A single exposed tyrosine, set on a helix between a small alanine-and-proline face and a cluster of arginines, marks the site studied here. It belongs to Csm2, a CRISPR system Cms protein from Archaea and a small subunit of the type III-A interference complex. The binder is an antibody Fv, a heavy-chain and a light-chain variable domain.

Target sequence, Csm2: MDRRNIVEKIKKDLPDILAGDSKKLVEDAEDLGELLGKEKREGGTGMTTSQIRNIFSEVKKMEFDKYKIELLRPKLAYTAGRHREVLPLQEVLDEAIKEIDDDEGKFDRFKDFFEAIVAYHRKWGKD
Starting binder, heavy-chain then light-chain: VH: EVKLLESGPGLVQPSQTLSLTCTVSGFSLTEYGISWVRQPPGKGLEWIAAIFSDGDKDYNSALKSRLSINRDTSKSQVFLKMNSLQTEDTAIYFCTRESEEVSFDYWGPGTMVTVSS VL: DIQMTQSPPSLSASLGDKVTITCQASQDAHLLLAWYQQKPGKAPRQLIRYVSILELGTPSRFSGSGSGRDFSFSISNVASEDIASYYCLQLYLGSTFGAGTKLEIK

The two are predicted to dock like this:
Amino acid sequence: MDRRNIVEKIKKDLPDILAGDSKKLVEDAEDLGELLGKEKREGGTGMTTSQIRNIFSEVKKMEFDKYKIELLRPKLAYTAGRHREVLPLQEVLDEAIKEIDDDEGKFDRFKDFFEAIVAYHRKWGKD
Amino acid sequence: EVKLLESGPGLVQPSQTLSLTCTVSGFSLTEYGISWVRQPPGKGLEWIAAIFSDGDKDYNSALKSRLSINRDTSKSQVFLKMNSLQTEDTAIYFCTRESEEVSFDYWGPGTMVTVSS
Amino acid sequence: DIQMTQSPPSLSASLGDKVTITCQASQDAHLLLAWYQQKPGKAPRQLIRYVSILELGTPSRFSGSGSGRDFSFSISNVASEDIASYYCLQLYLGSTFGAGTKLEIK
């Protein structure tokens, strides 16, 4: 499955993932983690372990706050525009943040999803 | 105090190469990126190129084949070169600082470049 | 590159009017859209970042809105000091200004 198809499939699954579908959460996190972590010549984007861990650490420590979560969207977009290897993550997370809206349970599952992506990325990513 | 200052030749001939320098103070080029923006007389703003704090570069795709951006962080200078000048390249050229809050927050006063035989 | 289509190219208003300027991006700008004011002979000044967030010192009669590809900028209660050219700027993939809107007071 090419990069565009993987991202579009995950974006379609996000309502179910954030509603609590753990099977889709794990499957899609594995696919995205592989895409991000593989080197460009292997069909991935080459996002480093340091890059994804740094972004996740900021999100992991966030409390539920609709305003602060919404401002994460342009911050992610800015990072991805300057580091194009981050674009698939940014596109997926941007859609996921929109799906959270004002739902704290969805924010908790958003963090679970991101944590799973980071975990699967470690299988492929370099530092 | 954050300051940016452009310097360049003023008058150049068609087909020659433009060389512009942006000298900055009050911040490090390793902390903030620099963009070049130009404005032909009586016309709008056009973004040309950027060099980011990590040294990565980006160019306006329509101009990319004629552009080169570089820096010397120890001298606090950013350099723009544009080859194969035409009269349409006559403009005020600004350098500006790109903040992490997605803004061009500080601008130089601009330098006029006239391309004429 | 993301193309920006700004309209109208010029606008004539009376003091106290509300005016609206629009920009359309060729693809999703992901909220990385700013609005600039430029007075004659001066460098541009940023008024709004992230579509709608006023910069410090920007009067509250200025506003921005929009999402995705479609963005609006409004000045309520237009004053004589608002005579300027206005530009949108996307900063997501590269950087692209709109063509500009010249505001005049009639």
């Amino acid at each position: 499955m090419d990069r565009r198809n993987i991202v579009e499939k995950i974006k379609k699954d996000l309502p179910d993932i954030l509603a609590g579908d753990s099977k889709k959460l794990v499957e899609d996190a594995e696919d995205l983690g592989e895409l991000l972590g593989k080197e460009k010549r292997e069909g991935g984007t080459g996002m480093t372990t340091s890059q994804i861990r740094n972004i996740f650490s900021e999100v992991k420590k966030m409390e539920f706050d609709k305003y602060k979560i919404e401002l994460l969207r342009p911050k992610l977009a800015y990072t991805a525009g300057r580091h194009r290897e981050v674009l698939p993550l940014q596109e997926v997370l941007d859609e996921a943040i929109k799906e959270i809206d004002d739902d704290e349970g969805k924010f908790d599952r958003f963090k679970d999803f991101f944590e799973a992506i980071v975990a699967y990325h470690r299988k492929w990513g370099k530092d | 105090e954050v300051k940016l200052l452009e310097s360049g030749p003023g008058l150049v001939q068609p087909s020659q190469t433009l060389s512009l320098t942006c000298t900055v103070s009050g911040f490090s080029l390793t902390e903030y990126g620099i963009s070049w923006v130009r404005q032909p007389p009586g016309k709008g703003l056009e973004w040309i190129a950027a060099i980011f704090s990590d040294g990565d570069k980006d160019y306006n795709s329509a101009l990319k084949s004629r552009l080169s951006i570089n820096r010397d962080t120890s001298k606090s200078q950013v350099f723009l070169k544009m080859n194969s000048l035409q009269t349409e390249d006559t403009a005020i050229y600004f350098c500006t600082r790109e903040s992490e809050e997605v803004s061009f927050d500080y601008w130089g006063p601009g330098t006029m470049v006239t391309v004429s035989s | 590159d993301i193309q920006m289509t700004q309209s109208p190219p010029s606008l004539s208003a009376s003091l106290g009017d509300k005016v609206t300027i629009t920009c359309q991006a060729s693809q999703d700008a992901h909220l990385l859209l700013a609005w600039y004011q430029q007075k004659p002979g001066k460098a541009p000044r940023q008024l709004i970042r992230y579509v709608s967030i006023l910069e410090l010192g920007t009067p509250s009669r200025f506003s921005g809105s929009g999402s995705g590809r479609d963005f609006s900028f409004s000045i309520s209660n237009v004053a004589s000091e608002d005579i300027a050219s206005y530009y949108c700027l996307q900063l997501y993939l590269g950087s692209t200004f709109g063509a500009g809107t010249k505001l005049e007071i009639k």

What follows is likely but unverified: structures and outcomes alike are computed from a model, not measured. Antibody residues are numbered sequentially along each chain.

The tyrosine is Y78 of the target. Beside it lie the target's P74 and A77, then R82 and R84, with L87 and Q90 on a neighboring stretch of helix. In the starting model, heavy-chain F52 rests on R82 and D54 forms a salt bridge with it, while heavy-chain E98 and V102 meet Y78. Light-chain L32 covers P74, A77 and Y78; L31 touches R73 and P74; Y50 touches P74; H30 and Y92 both reach A77 and hydrogen-bond to Q90; and L93 lies against R84. This design is the first reference.

The first mutant carries the light-chain replacement L93Q. It is far inferior by the score. In the reference, L93 in CDR-L3 rests on the target's R84; with Q93 the model no longer settles on a reliable arrangement, so there are no new contacts to read. A plausible reason is that a polar amide gives up the nonpolar surface that leucine offers here. The reference is unchanged.

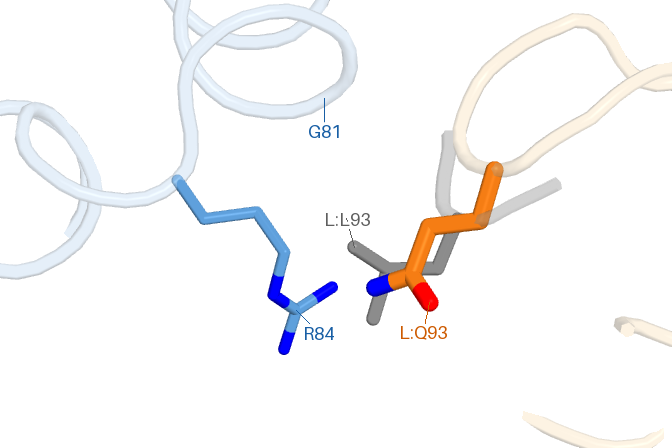
Light-chain L93Q, with the replaced side chain in gray, the new one in orange and the target's G81 and R84 in blue. In every panel, a dashed line is a polar contact in that particular model; the text follows the consensus of the predictions, so the two can differ.

The next mutant combines light-chain L31M/I53F. Its computed binding stays about level with the reference. M31 in CDR-L1 keeps the contacts of L31 with the target's R73 and P74, as might be expected when one flexible nonpolar side chain replaces another. In CDR-L2, F53 gains firm contact with Y67 and L71, which I53 only grazes, yet the added contact brings no visible advantage. Neither replacement is carried forward.

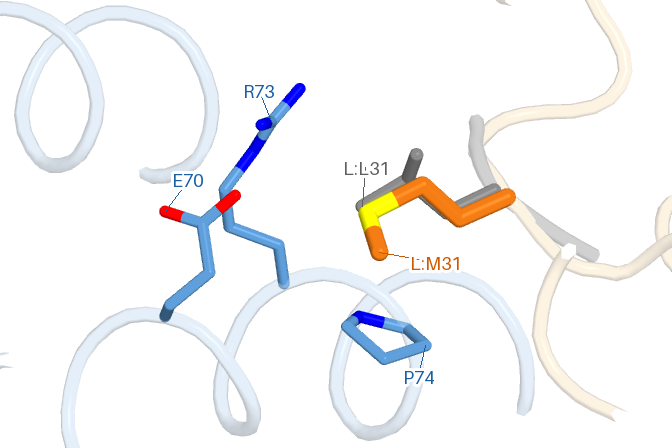
Light-chain L31M beside the target's E70, R73 and P74.

Light-chain H30N is then tried alone. The mutant and the reference are about equal as predicted binders. N30 in CDR-L1 does what H30 does, touching the target's A77 and hydrogen-bonding to Q90. Both side chains are polar, which probably explains why they are interchangeable here. The reference keeps H30.

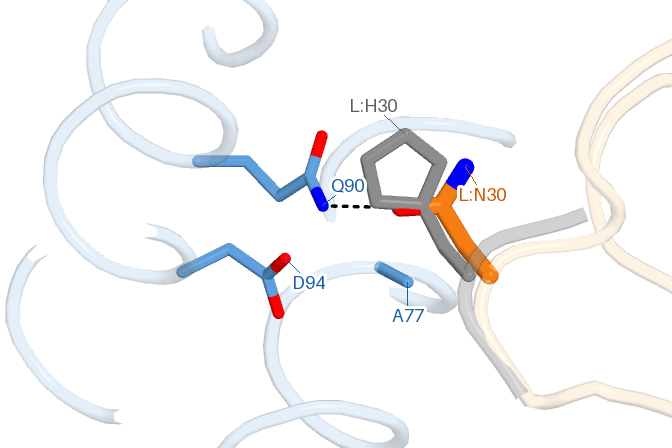
Light-chain H30N near the target's A77, Q90 and D94.

A four-part mutant joins heavy-chain F52D/D56Y with light-chain L32M/L93W. It is a far poorer predicted binder. Before the change, F52 lies on the target's R82, D56 skims R82 and H83, L32 covers P74, A77 and Y78, and L93 meets R84. Afterward none of the four new side chains has a dependable position. The contacts cannot say which replacement is responsible, and the reference stands.

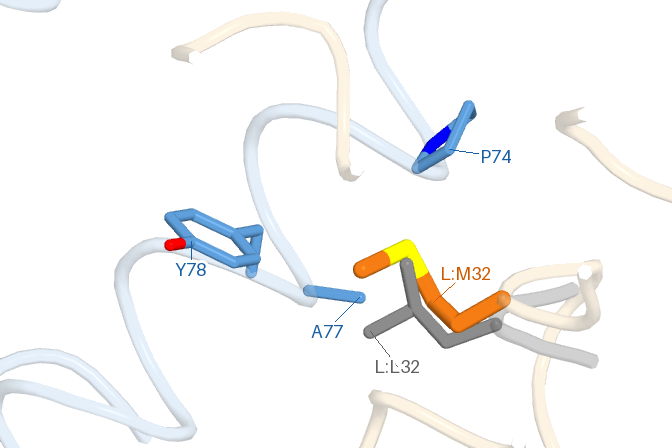
Light-chain L32M at the target's P74, A77 and Y78.

Light-chain L93F is a single replacement. By the score it is neither superior nor inferior to the reference in any clear way. F93 holds on to the target's R84 and adds G81 and L87, while neighboring light-chain Y92 gives up its own contact with L87. The larger aromatic ring thus seems partly to take over a surface already in use, which may be why nothing is gained overall. L93 stays.

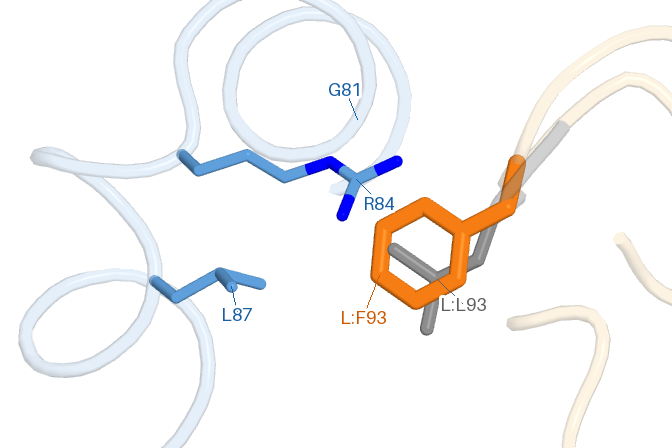
Light-chain L93F with the target's G81, R84 and L87.

Another mutant brings together heavy-chain F52D/E98S/V102P and light-chain L93I. Computed binding goes down. D52 loses the contact of F52 with the target's R82, and S98 loses both the hydrogen bond and the close contact that E98 makes with Y78. P102 still lies against Y78, as V102 does, and I93 only brushes R82 and R84. The backbone of light-chain Y92 gains a hydrogen bond to R82. The lost contacts fit the result, but the four effects cannot be separated. The reference is retained.

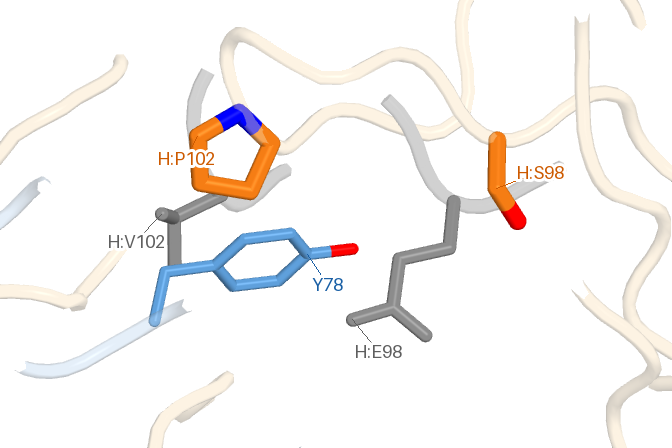
Heavy-chain V102P and E98S around the target's Y78.

Heavy-chain F52Q/D58W and light-chain H30Q/L32W make up the following mutant. It is far inferior by the score. The reference has F52 on the target's R82, H30 at A77 and Q90, and L32 over P74, A77 and Y78, while D58 has no steady partner. The model places none of the replacements reliably, so the cause stays open, although two bulky tryptophans may be hard to fit. Nothing is carried forward.

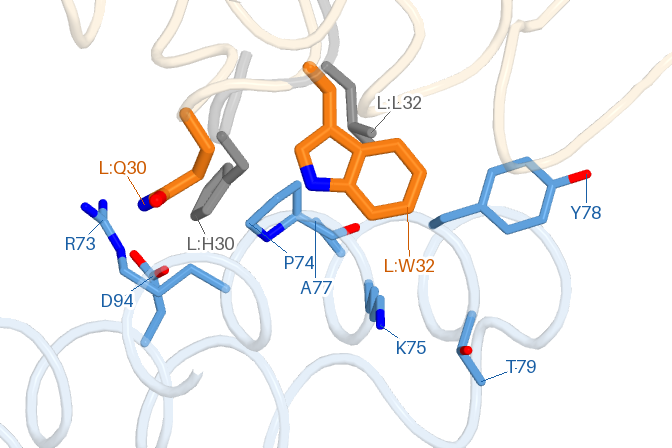
Light-chain H30Q and L32W, laid onto the earlier pose, with the target's R73, P74, K75, A77, Y78, T79 and D94.

In CDR-H2, heavy-chain S53Y/D58V gives a poorer predicted binder. Y53 rests on the target's R82, where S53 had only a passing touch; position 58 has no steady contact before or after. The contacts alone therefore do not explain the decline. The reference keeps S53 and D58.

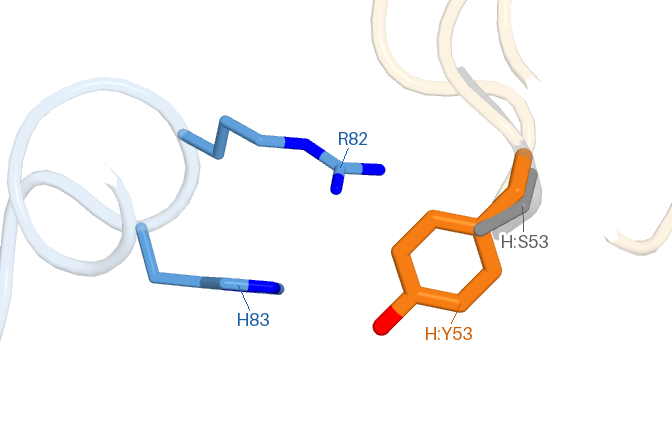
Heavy-chain S53Y near the target's R82 and H83.

Light-chain Y50W is tested by itself. The mutant is superior by the score and becomes the new reference. Y50 in CDR-L2 touches only the target's P74, whereas W50 spans L71, P74 and K75. The larger aromatic surface probably suits this mostly nonpolar patch. Elsewhere, heavy-chain D58 now forms a salt bridge with R84 and E100 meets Y78, while V102 leaves Y78 and light-chain H30 loses A77 but keeps Q90.

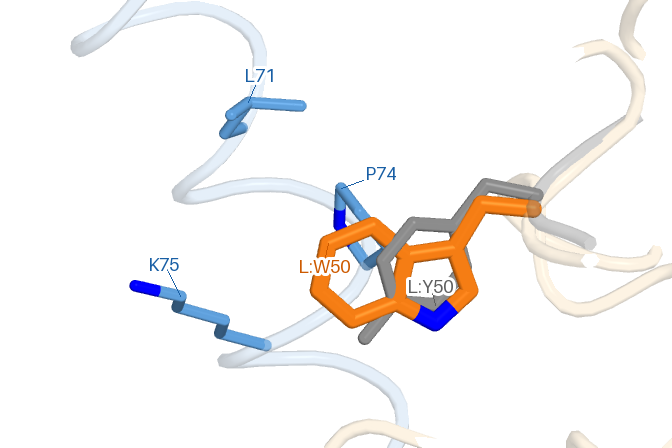
Light-chain Y50W against the target's L71, P74 and K75.

On that background, heavy-chain S99E is paired with light-chain L32Q. Computed binding goes down sharply. S99 in CDR-H3 makes only slight contact with the target's Y78, whereas L32 covers P74, A77 and Y78. Neither new side chain is placed with confidence. A polar glutamine on this nonpolar surface is a reasonable suspect, but the pair does not isolate it. W50 remains and both new replacements are dropped.

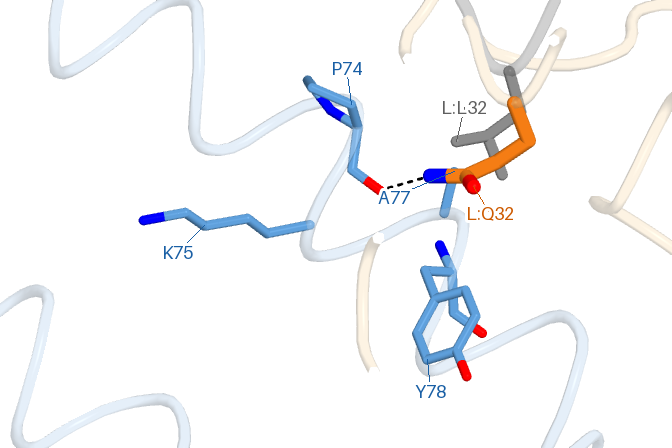
Light-chain L32Q at the target's P74, K75, A77 and Y78.

Heavy-chain S99M probes the same loop position alone. It is inferior by the score. M99 has no steady contact with the target, and the surroundings rearrange: heavy-chain D58 loses its salt bridge with R84, and E98 loses both its salt bridge with R82 and its contact with Y78. In exchange, D54 bridges to R82 and E101 meets K75. The larger nonpolar side chain probably disturbs the loop more than it contributes. S99 stays.

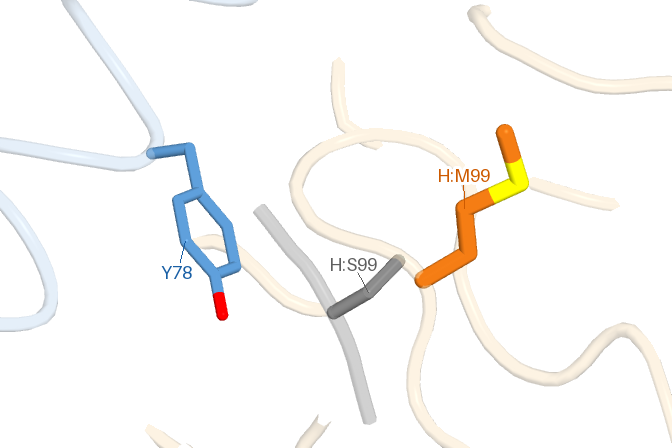
Heavy-chain S99M beside the target's Y78.

Heavy-chain D56N and light-chain H30N are introduced together. This mutant is a better predicted binder than the reference and replaces it. N56 forms a hydrogen bond to the backbone of the target's R82, where D56 only skims R82 and H83. N30 keeps the hydrogen bond to Q90 that H30 makes. Since H30N alone was neutral on the starting design, D56N is the likelier source of the gain, though it is not tested separately.

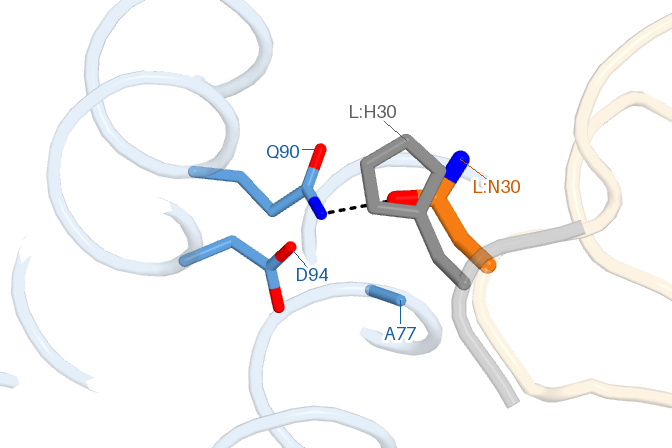
Light-chain H30N, on the newer background, with the target's A77, Q90 and D94.

The next mutant holds heavy-chain I34V/S99D/V102P and light-chain I53Y. Computed binding goes up, and all four replacements enter the new reference. P102 rests on the target's Y78, which V102 no longer reached. D99 still only grazes Y78, V34 touches nothing on the target, as I34 before it, and Y53 lacks even the faint contact of I53 with L71. The backbone of light-chain Y92 gains a hydrogen bond to R82. Against this, E98 leaves Y78 and light-chain L31 leaves P74. The nonpolar contact of P102 may help, but the gain belongs to the set.

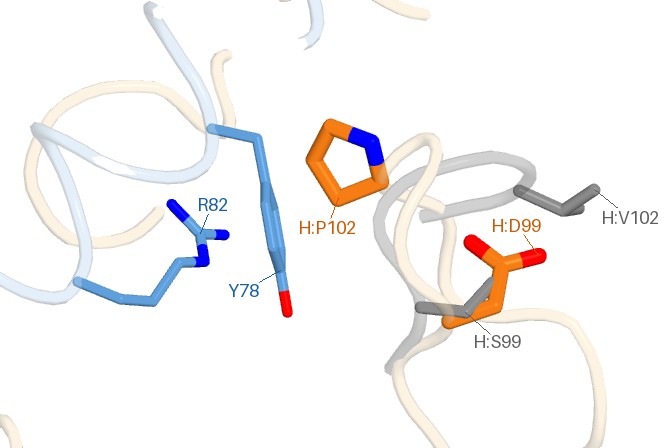
Heavy-chain V102P and S99D, with the old binder laid onto the new pose, near the target's Y78 and R82.

Light-chain L91V/L93F alters CDR-L3 twice. The mutant is far inferior by the score. The backbone of L91 hydrogen-bonds to the target's R82, and V91 has no steady contact. F93 keeps R84 and L87 and adds G81. Heavy-chain D58 loses its salt bridge with R84, E100 loses Y78, and Y92 exchanges L87 for G81. L93F was neutral alone on the starting design, so suspicion falls on L91V, but the background differs and the pair leaves this unproven. The reference keeps both leucines.

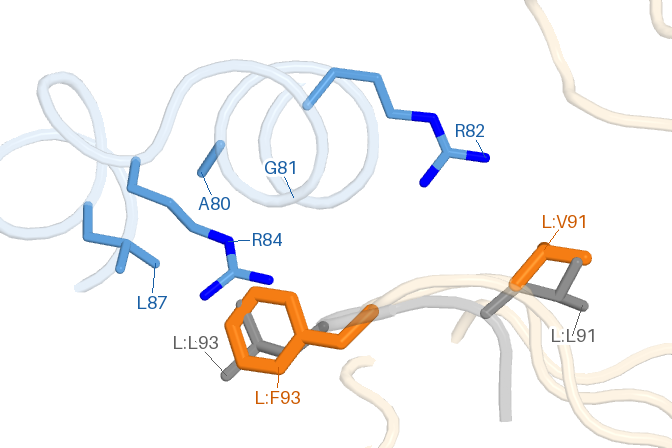
Light-chain L93F and L91V with the target's A80, G81, R82, R84 and L87.

The best design is therefore the reference carrying heavy-chain I34V/D56N/S99D/V102P and light-chain H30N/Y50W/I53Y. It is far superior to the starting design by the score.

Best design, heavy-chain then light-chain: VH: EVKLLESGPGLVQPSQTLSLTCTVSGFSLTEYGVSWVRQPPGKGLEWIAAIFSDGNKDYNSALKSRLSINRDTSKSQVFLKMNSLQTEDTAIYFCTREDEEPSFDYWGPGTMVTVSS VL: DIQMTQSPPSLSASLGDKVTITCQASQDANLLLAWYQQKPGKAPRQLIRWVSYLELGTPSRFSGSGSGRDFSFSISNVASEDIASYYCLQLYLGSTFGAGTKLEIK

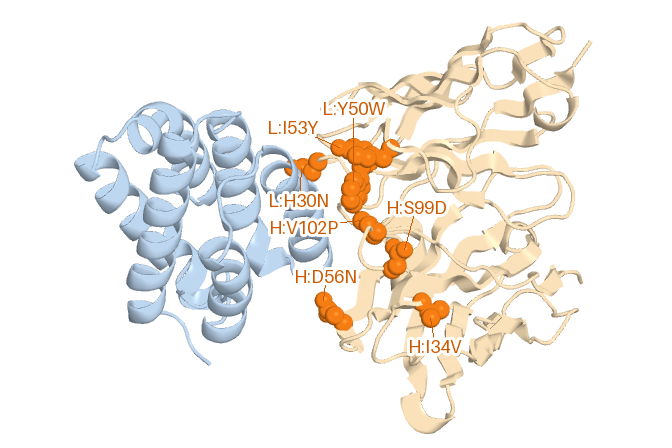
The whole modelled complex, with the target in pale blue, the binder in pale orange and the side chains that differ from the start as orange spheres.

For this target, the predictions favor a nonpolar light-chain center flanked by polar and acidic heavy-chain groups. The clearest single lesson is light-chain position 50, where a broad aromatic, tryptophan, covers the target's L71 and P74. Position 93 favors a nonpolar side chain: leucine serves, phenylalanine alone is no better, and glutamine alone is strongly disfavored. Leucine at 32 sits over P74, A77 and Y78; methionine, tryptophan and glutamine there all occur in poor combinations, so caution is sensible but the blame is shared. At position 30, a polar side chain that reaches Q90 is enough, and asparagine or histidine will do.

On the heavy-chain, the arginines favor acids that can pair with them: in the best model E98 bridges to R82 and D58 to R84. F52 also rests on R82, and its polar replacements appear only in failing combinations. Asparagine at 56 is favored for its bond to the backbone of R82, with some doubt because it arrived alongside H30N. At 99, methionine is disfavored on its own; serine and aspartate are tolerated, while glutamate failed only in company. Proline at 102 can lie on Y78, but it appears in both a poorer and a better set, so its own worth is unsettled. Above all, the predictions advise against putting polar groups on the nonpolar light-chain surface, and against counting an added contact as a gain in itself.